# Antibody Fv substitutions against Yersinia pestis TusE

The binder covered a mostly helical surface of the sulfurtransferase TusE from Yersinia pestis, where phenylalanines, a methionine and alanines lay between a glutamate and several basic side chains. All structures and binding effects described here were computed, and none was measured.

Target sequence: MLEFEGRIIDTDAQGYLKNSTDWSEALAPVLAEQEGITLTEPHWEVVRFVRAFYQEFNTSPAIRMLVKAMAQKYGEEKGNSRYLYRLFPKGPAKQATKIAGLPKPVKCI

Starting Fv: VH: EVQLVQSGAEVKKPGESLKISCKGSGYTKGWYTIAWVRQMPGKGLEWMGMILPEFSVTRYSPSFQGQVTISADKSITTAYLQWSSLKASDTAMYYCARRDYSLGRSMDYWGQGTLVTVSS VL: DIVMTQTPLSSPVTLGQPASISCRSSQSLDEYEGYVFLSWLQQRPGQPPRLLIYKVSNRFSGVPDRFSGSGAGTDFTLKISRVEAEDVGVYYCMQSVNGPATFGGGTKVEIK

Here is the predicted structure of the unmutated complex.
Amino acid sequence: MLEFEGRIIDTDAQGYLKNSTDWSEALAPVLAEQEGITLTEPHWEVVRFVRAFYQEFNTSPAIRMLVKAMAQKYGEEKGNSRYLYRLFPKGPAKQATKIAGLPKPVKCI
Amino acid sequence: EVQLVQSGAEVKKPGESLKISCKGSGYTKGWYTIAWVRQMPGKGLEWMGMILPEFSVTRYSPSFQGQVTISADKSITTAYLQWSSLKASDTAMYYCARRDYSLGRSMDYWGQGTLVTVSS
Amino acid sequence: DIVMTQTPLSSPVTLGQPASISCRSSQSLDEYEGYVFLSWLQQRPGQPPRLLIYKVSNRFSGVPDRFSGSGAGTDFTLKISRVEAEDVGVYYCMQSVNGPATFGGGTKVEIK
Repeated sequence: MLEFEGRIIDTDAQGYLKNSTDWSEALAPVLAEQEGITLTEPHWEVVRFVRAFYQEFNTSPAIRMLVKAMAQKYGEEKGNSRYLYRLFPKGPAKQATKIAGLPKPVKCI
Repeated sequence: EVQLVQSGAEVKKPGESLKISCKGSGYTKGWYTIAWVRQMPGKGLEWMGMILPEFSVTRYSPSFQGQVTISADKSITTAYLQWSSLKASDTAMYYCARRDYSLGRSMDYWGQGTLVTVSS
Repeated sequence: DIVMTQTPLSSPVTLGQPASISCRSSQSLDEYEGYVFLSWLQQRPGQPPRLLIYKVSNRFSGVPDRFSGSGAGTDFTLKISRVEAEDVGVYYCMQSVNGPATFGGGTKVEIK
């Protein structure tokens, strides 16, 4: 549970939003701060991809999917796990999904 | 050039199984999905579902969830649409189409279609 | 699911005259990186569909410049500036932004 703009936003014990409709671009930096992350444009590239993937497939991407998607769109400089872990030290799939306000991944690696 | 070549027309009886194929060629490297689209005689297009073959991730239209199975074999760049028990109402033209993320998930290349006729 | 509604259902046109096809979505289509994933397809008689327009207004490779797309929010338009005989067929809009992809009901363009 967290407070945002005078509202109580309902989260589980691990910080995932309970209601995905509570998410906004204004809320995302607050979720990131709880993960120890200051959002930058490189972080947003990943967060936006994760949200778009969920809209299409109704599931969050795993690390291998993120690597491949980033490589395809931005090249191998951004399409590798070392780069993604630099942005999301506790796990790119987990942290990006959480900051994107999406349900916990079915399989988190 | 990208091409999608579908398996040939099928004439079946109600209750029979069927698996039709969509073989791709000429792909550039990248991330793509294969969608299946039904067109009933004289009707419009209906999106049935899709598969991302690289990771075997599927999504079905609610109308087709549980009615068909979509699968793929990425080693031969082939997607499949499968029925366990055909009904007369499954008589239609079935298209596969590639979706390319660089084109906004548009269906940029289409197969020639597979006519499935189910009659007793 | 997002319902896509096309008008008109049929558009008889004199050769060389313009045609305009409307597509309306049941809800505003979300953007991804500043683009709305709305496409237009053409299906000539006896042929599979082919892509004409992607991301609202971008012509696909090999599509003549007499085809143009526009729109935002819930309202989208395909225009053919000068209809030619080979333009006879059924035109579909399609969204691929939210949920399962969905098609409009189709608009038949024919020569009168």

Numbering runs sequentially along each chain and follows no antibody scheme. Binder residues are marked heavy or light, and unmarked residues belong to the target. Each mutant was made from the template, the best design up to that point, and compared with it.

1. The heavy W31Q/R99N mutant was predicted to bind far less avidly than the template. In CDR-H1, heavy W31 had rested against F49, F53, M65, K68 and A69, while heavy R99 in CDR-H3 had formed a salt bridge with E56. The mutant could not be placed reliably, so its contacts were unknown. Losing the aromatic ring, the charge or both may have been responsible.

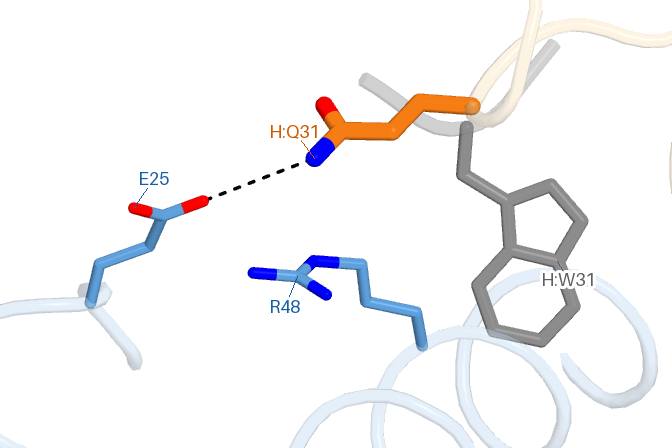
Heavy W31Q is overlaid near target E25 and R48, with the old side chain gray, the new one orange and target residues blue. Only one of the repeated predictions is pictured each time, with dashes for its possible hydrogen bonds; a bond that most other predictions lack is treated as absent in the text.

2. Where light E33L was made, predicted affinity slipped. This CDR-L1 position exchanged a salt bridge with K73 for contact with R48 and A52, and heavy Y101 lost its hydrogen bond to E56. The leucine's packing apparently did not repay the lost polar interactions.

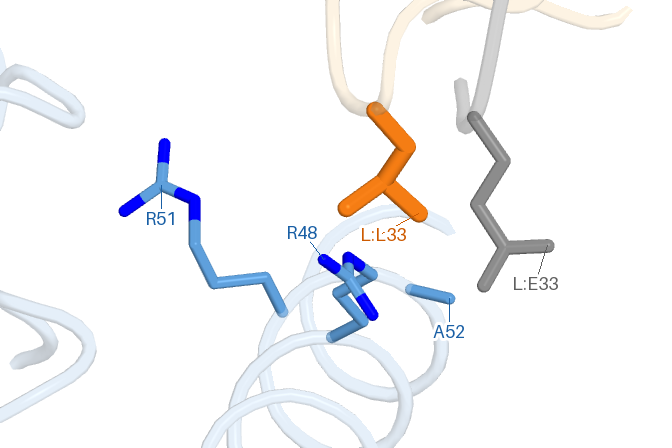
Light E33L is shown with target R48, R51 and A52.

3. With the template as the baseline, heavy M50I/light Y32W kept predicted affinity about level and was not retained. Isoleucine preserved the methionine's CDR-H2 contacts with E56 and F57, while the larger ring at light 32 moved from A52 to R51 and Q55. E56 gained a hydrogen bond from heavy T33 but lost its salt bridge with heavy R105, perhaps an even exchange.

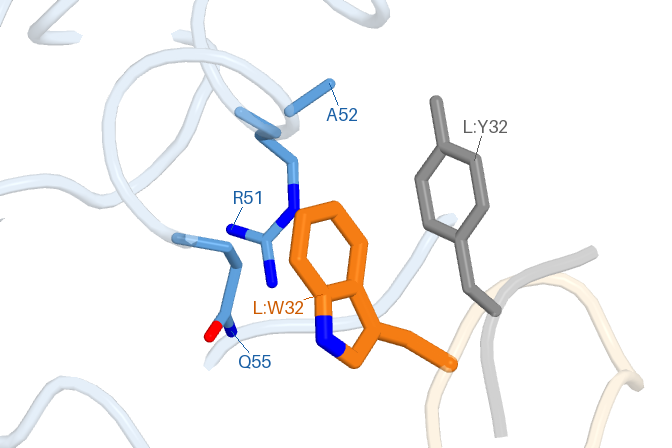
Light Y32W is shown with target R51, A52 and Q55.

4. The heavy W31M/R99K mutant was expected to bind slightly more avidly, and became the template. Methionine kept K68, A69 and the backbone hydrogen bond to Q72, but gave up F49, F53 and M65. Lysine preserved the salt bridge with E56, and heavy Y101 now reached F49 and F57. That repacking may have helped, although neither substitution could be credited alone.

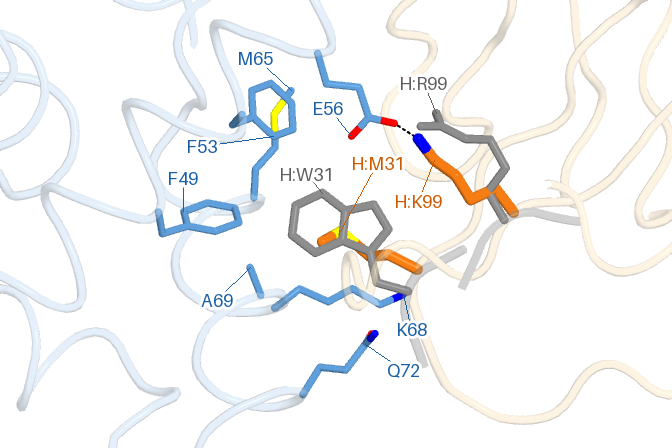
Heavy W31M/R99K is shown with target F49, F53, E56, M65, K68, A69 and Q72.

5. Where heavy L103Y/light Y32F was made, modelled affinity fell. The new CDR-H3 tyrosine met K73, whereas the leucine had lacked a stable partner. Light F32 kept A52 and added R48 but, having no hydroxyl, lost the hydrogen bond that light Y32 made to K73 in this template. That loss was a plausible cause, though it was not isolated.

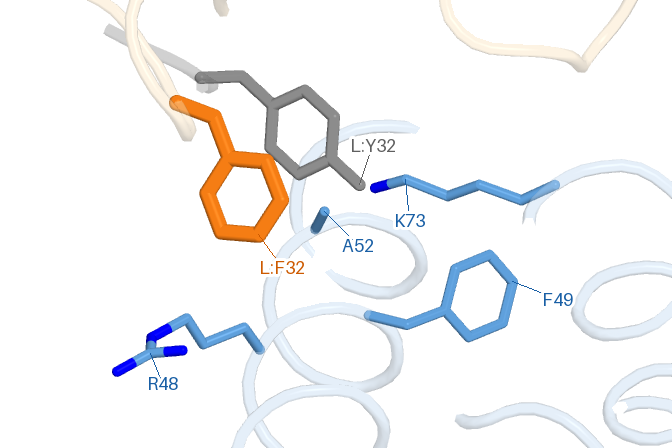
Light Y32F is shown with target R48, F49, A52 and K73.

6. Against the template, light D30L left predicted affinity near baseline and was set aside. Neither side chain engaged the target consistently. Heavy CDR-H3 gained contacts with A69, Q72 and K73 while heavy M31 and heavy L52 lost some of theirs, changes that may have cancelled.

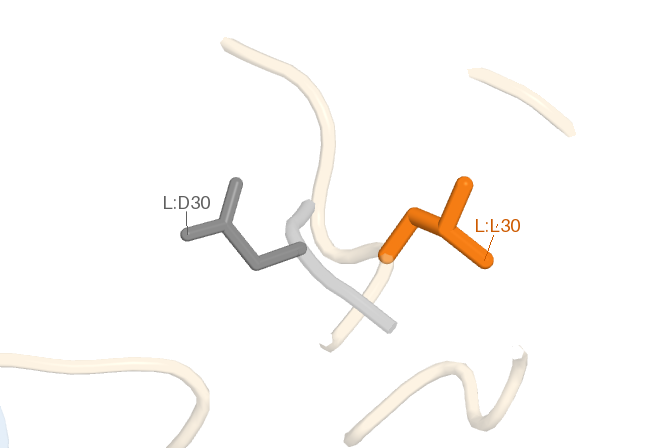
Light D30L is shown with no target residue close enough to draw.

7. The heavy Y101F/light E33L mutant was predicted to bind less avidly than the template. The pose shifted, and heavy F101 kept E56 and F57 while trading F49 for A52 and F53. Light L33 lay against R51, and the K73 salt bridge was gone. Light E33L had already been unfavorable alone, so the phenylalanine was not necessarily at fault.

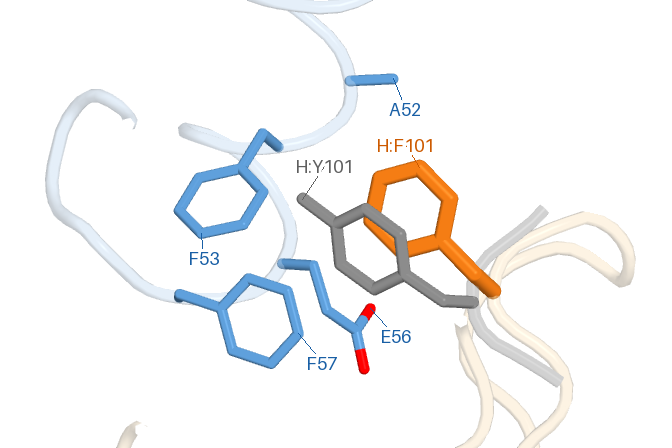
Heavy Y101F is shown with target A52, F53, E56 and F57.

8. Where heavy R59Y was made, computed affinity dropped sharply. This CDR-H2 arginine had hydrogen-bonded to the backbone of Q55 and E56 and lain along E56, F57 and N58. Tyrosine retained only F57, and the binder took a different pose. Arginine suits the exposed carbonyls at a helix end, and it probably anchored the binder there.

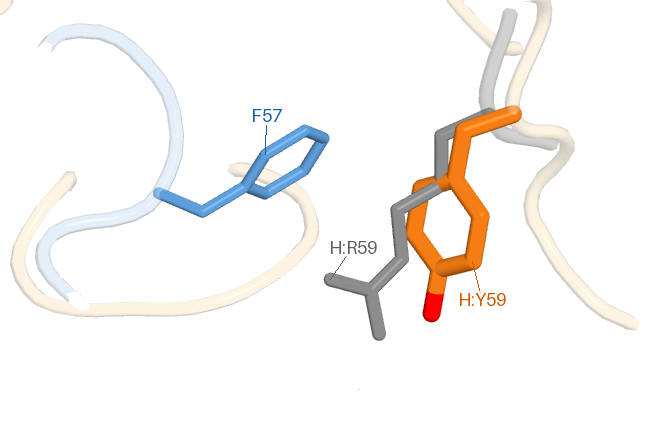
Heavy R59Y is shown with target F57.

9. Relative to the template, heavy L103R held predicted affinity about level and was not kept. Neither leucine nor arginine found a lasting partner on the target, which may explain the tolerance. Neighboring heavy S102 gained a hydrogen bond to Q72 without evident benefit.

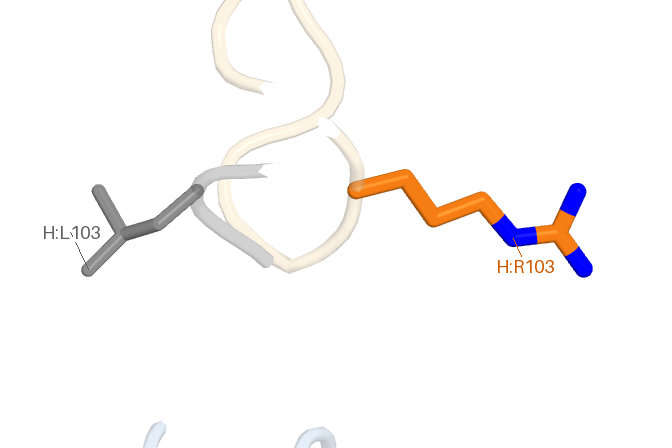
Heavy L103R is shown with no target residue within drawing range.

10. The heavy Y101M mutant was expected to bind much as the template did, and was not adopted. Tyrosine had touched F49, E56 and F57, whereas methionine touched F53 and F57, and heavy S102 picked up Q72 and K73. A flexible hydrophobic chain seemed an adequate replacement for tyrosine here.

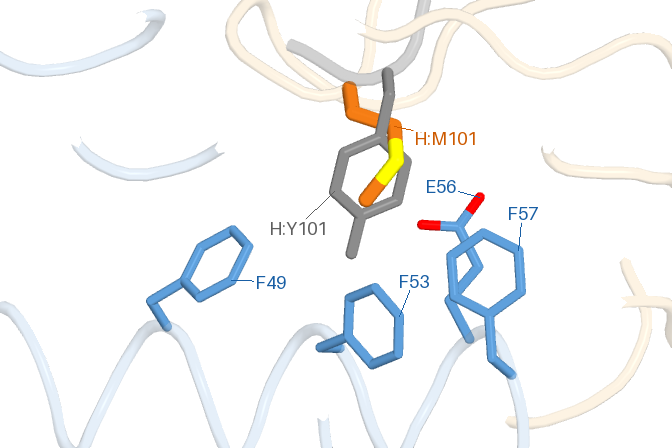
Heavy Y101M is shown with target F49, F53, E56 and F57.

11. Where heavy F55S was made, predicted affinity declined. The CDR-H2 phenylalanine had covered R64 and M65, but serine reached only M65. Heavy M31 and heavy L52 also came into contact with M65, apparently without making up for the ring's broad nonpolar face.

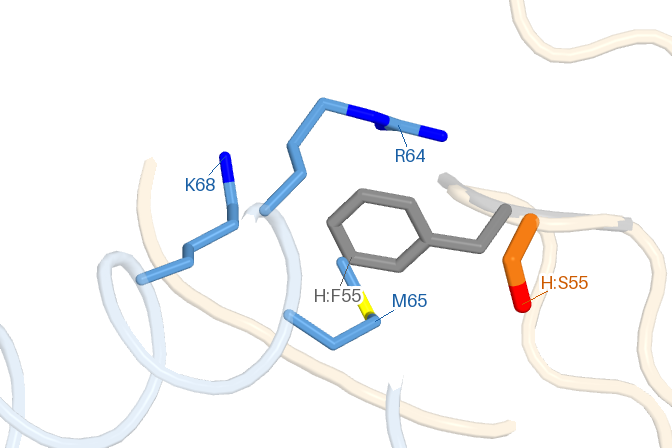
Heavy F55S is shown with target R64, M65 and K68.

12. With the template as the baseline, heavy Y101W/light E31D raised predicted affinity, and both substitutions were carried forward. Tryptophan kept F49, E56 and F57 and extended to A52 and F53. Light 31 had no persistent target contact before or after. Fuller coverage of the aromatic patch was therefore the likelier explanation, although this mutant did not separate the two changes.

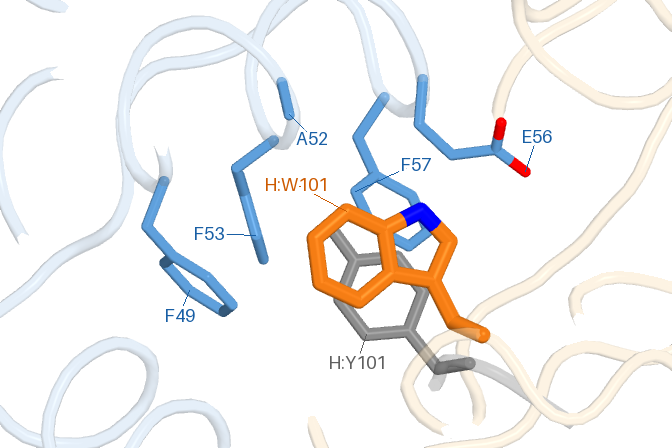
Heavy Y101W is shown with target F49, A52, F53, E56 and F57.

13. The heavy S102L mutant was predicted to bind more avidly than the template and replaced it. Leucine gave up the serine's hydrogen bond to Q72 but stayed against that residue and reached F49 and K73. Heavy W101 also gained a hydrogen bond to E56. Covering F49 and the aliphatic part of K73 probably outweighed the lost polar contact.

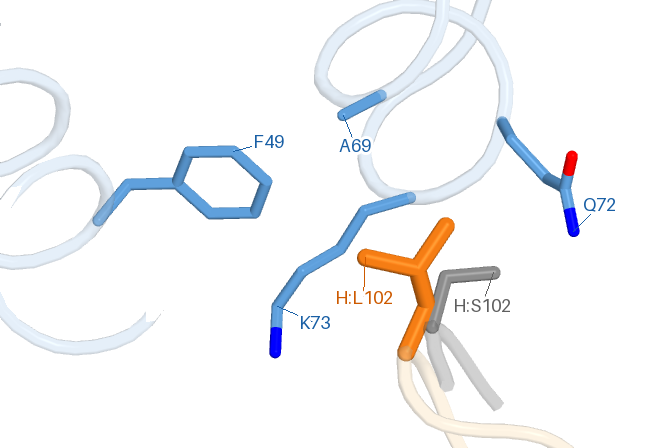
Heavy S102L is shown with target F49, A69, Q72 and K73.

14. Where heavy M31R was made, modelled affinity climbed slightly, giving a new template. Methionine had by then been lying against F53, F57, A69 and Q72, with a backbone hydrogen bond to Q72. Arginine only grazed Q72, while heavy W101 took up A69 and lost its hydrogen bond to E56. These contacts did not explain the gain.

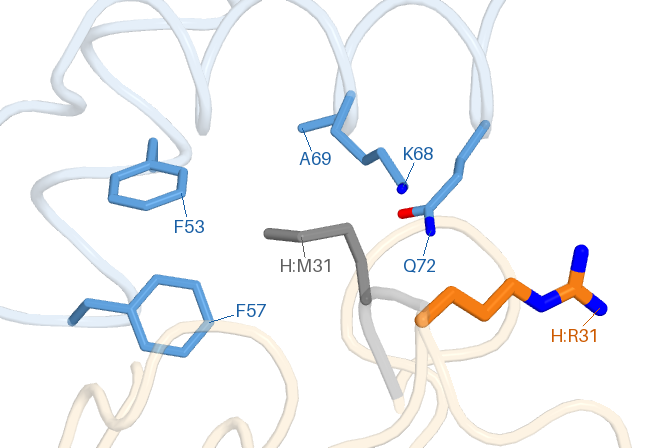
Heavy M31R is shown with target F53, F57, K68, A69 and Q72.

15. Compared with the template, heavy L52Y/light N98Y kept computed affinity near baseline and was not retained. Heavy 52 met F57 as either residue. In CDR-L3, the asparagine had only brushed Q55 and E56, whereas tyrosine lay against A52 and Q55 and hydrogen-bonded to Q55. Packing lost by heavy M50, heavy E54 and heavy W101 may have offset this.

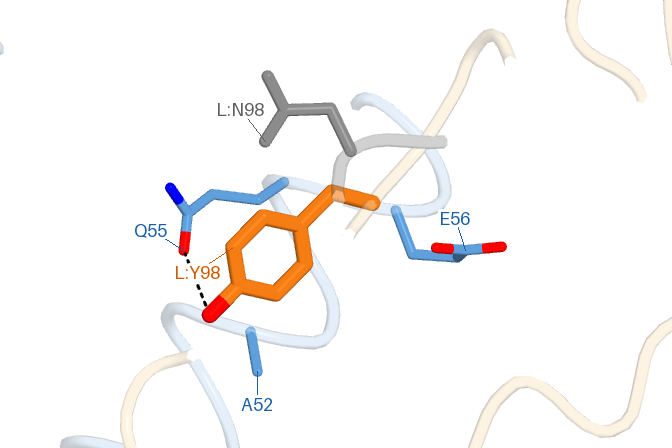
Light N98Y is shown with target A52, Q55 and E56.

16. The heavy R31D/M50S mutant was expected to bind far less avidly than the template. Aspartate replaced a glancing contact with a salt bridge to K68 and a hydrogen bond to Q72, but serine lost the methionine's hold on E56 and F57. Since isoleucine had kept those contacts and been tolerated, a gap at heavy 50 was the likelier cause, though the aspartate could not be cleared.

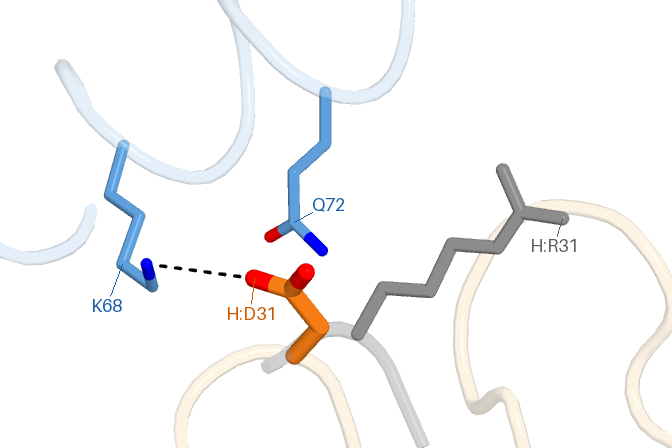
Heavy R31D is shown with target K68 and Q72.

17. Where heavy E54D was made, predicted affinity was roughly preserved, and the template stood. The shorter CDR-H2 acid no longer lay along K68 but kept the salt bridge with it, suggesting that side-chain length mattered little while the charges still paired.

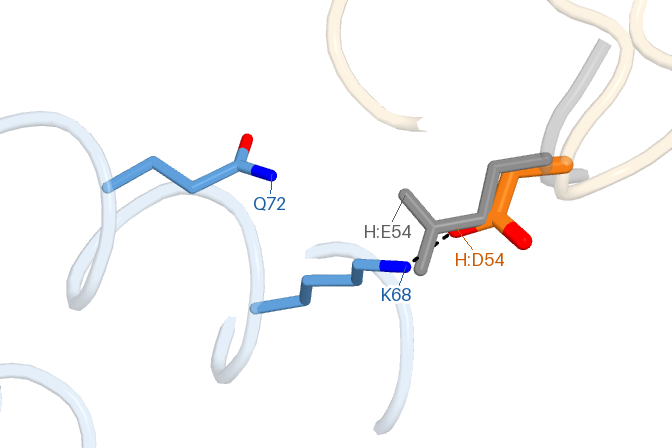
Heavy E54D is shown with target K68 and Q72.

18. With the template as the baseline, heavy W101F lowered predicted affinity. Phenylalanine kept F53, E56 and F57 but fell short of A69, and light G99 lost its backbone hydrogen bond with Q55. New backbone bonds from heavy CDR-H1 to Q72 apparently did not compensate. This single substitution supported a role for the larger indole ring.

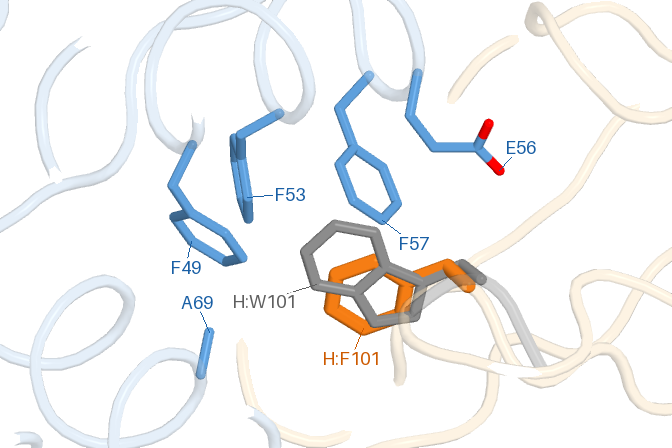
Heavy W101F is shown with target F49, F53, E56, F57 and A69.

The best design was mutant 14, which carried heavy W31R/R99K/Y101W/S102L and light E31D relative to the start. It was predicted to bind far better than the starting Fv, and its interface was modelled with confidence.

Final Fv: VH: EVQLVQSGAEVKKPGESLKISCKGSGYTKGRYTIAWVRQMPGKGLEWMGMILPEFSVTRYSPSFQGQVTISADKSITTAYLQWSSLKASDTAMYYCARKDWLLGRSMDYWGQGTLVTVSS VL: DIVMTQTPLSSPVTLGQPASISCRSSQSLDDYEGYVFLSWLQQRPGQPPRLLIYKVSNRFSGVPDRFSGSGAGTDFTLKISRVEAEDVGVYYCMQSVNGPATFGGGTKVEIK

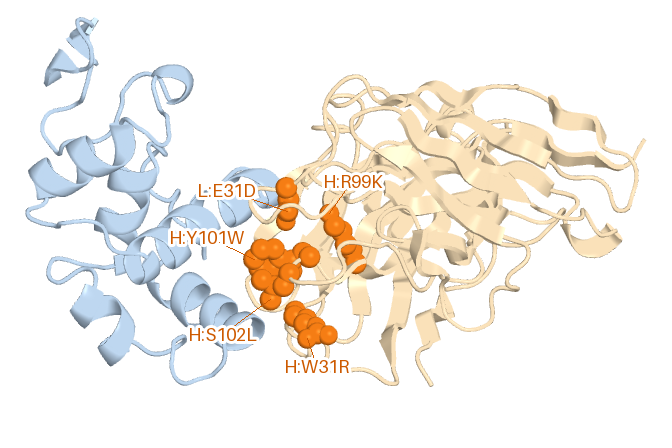
The whole final complex is shown with the target pale blue, the binder pale orange and the side chains that differ from the start as orange spheres.

Overall, the predictions favored broad hydrophobic coverage of F49, F53, F57 and A69, with tryptophan at heavy 101 and leucine at heavy 102. They also favored phenylalanine over serine at heavy 55, beside M65, and probably a substantial nonpolar side chain at heavy 50, beside F57. Around that core, the preferred designs kept arginine at heavy 59 for the backbone of Q55 and E56, a positive charge at heavy 99 for E56, and acids at light 33 and heavy 54 for K73 and K68. Heavy 31 did not need to stay aromatic, and the substitutions tried at light 30 and heavy 103 brought no evident gain. The predictions argued against replacing packed hydrophobic residues with serine, shrinking heavy W101, or trading the polar contacts of heavy R59 and light E33 for packing alone.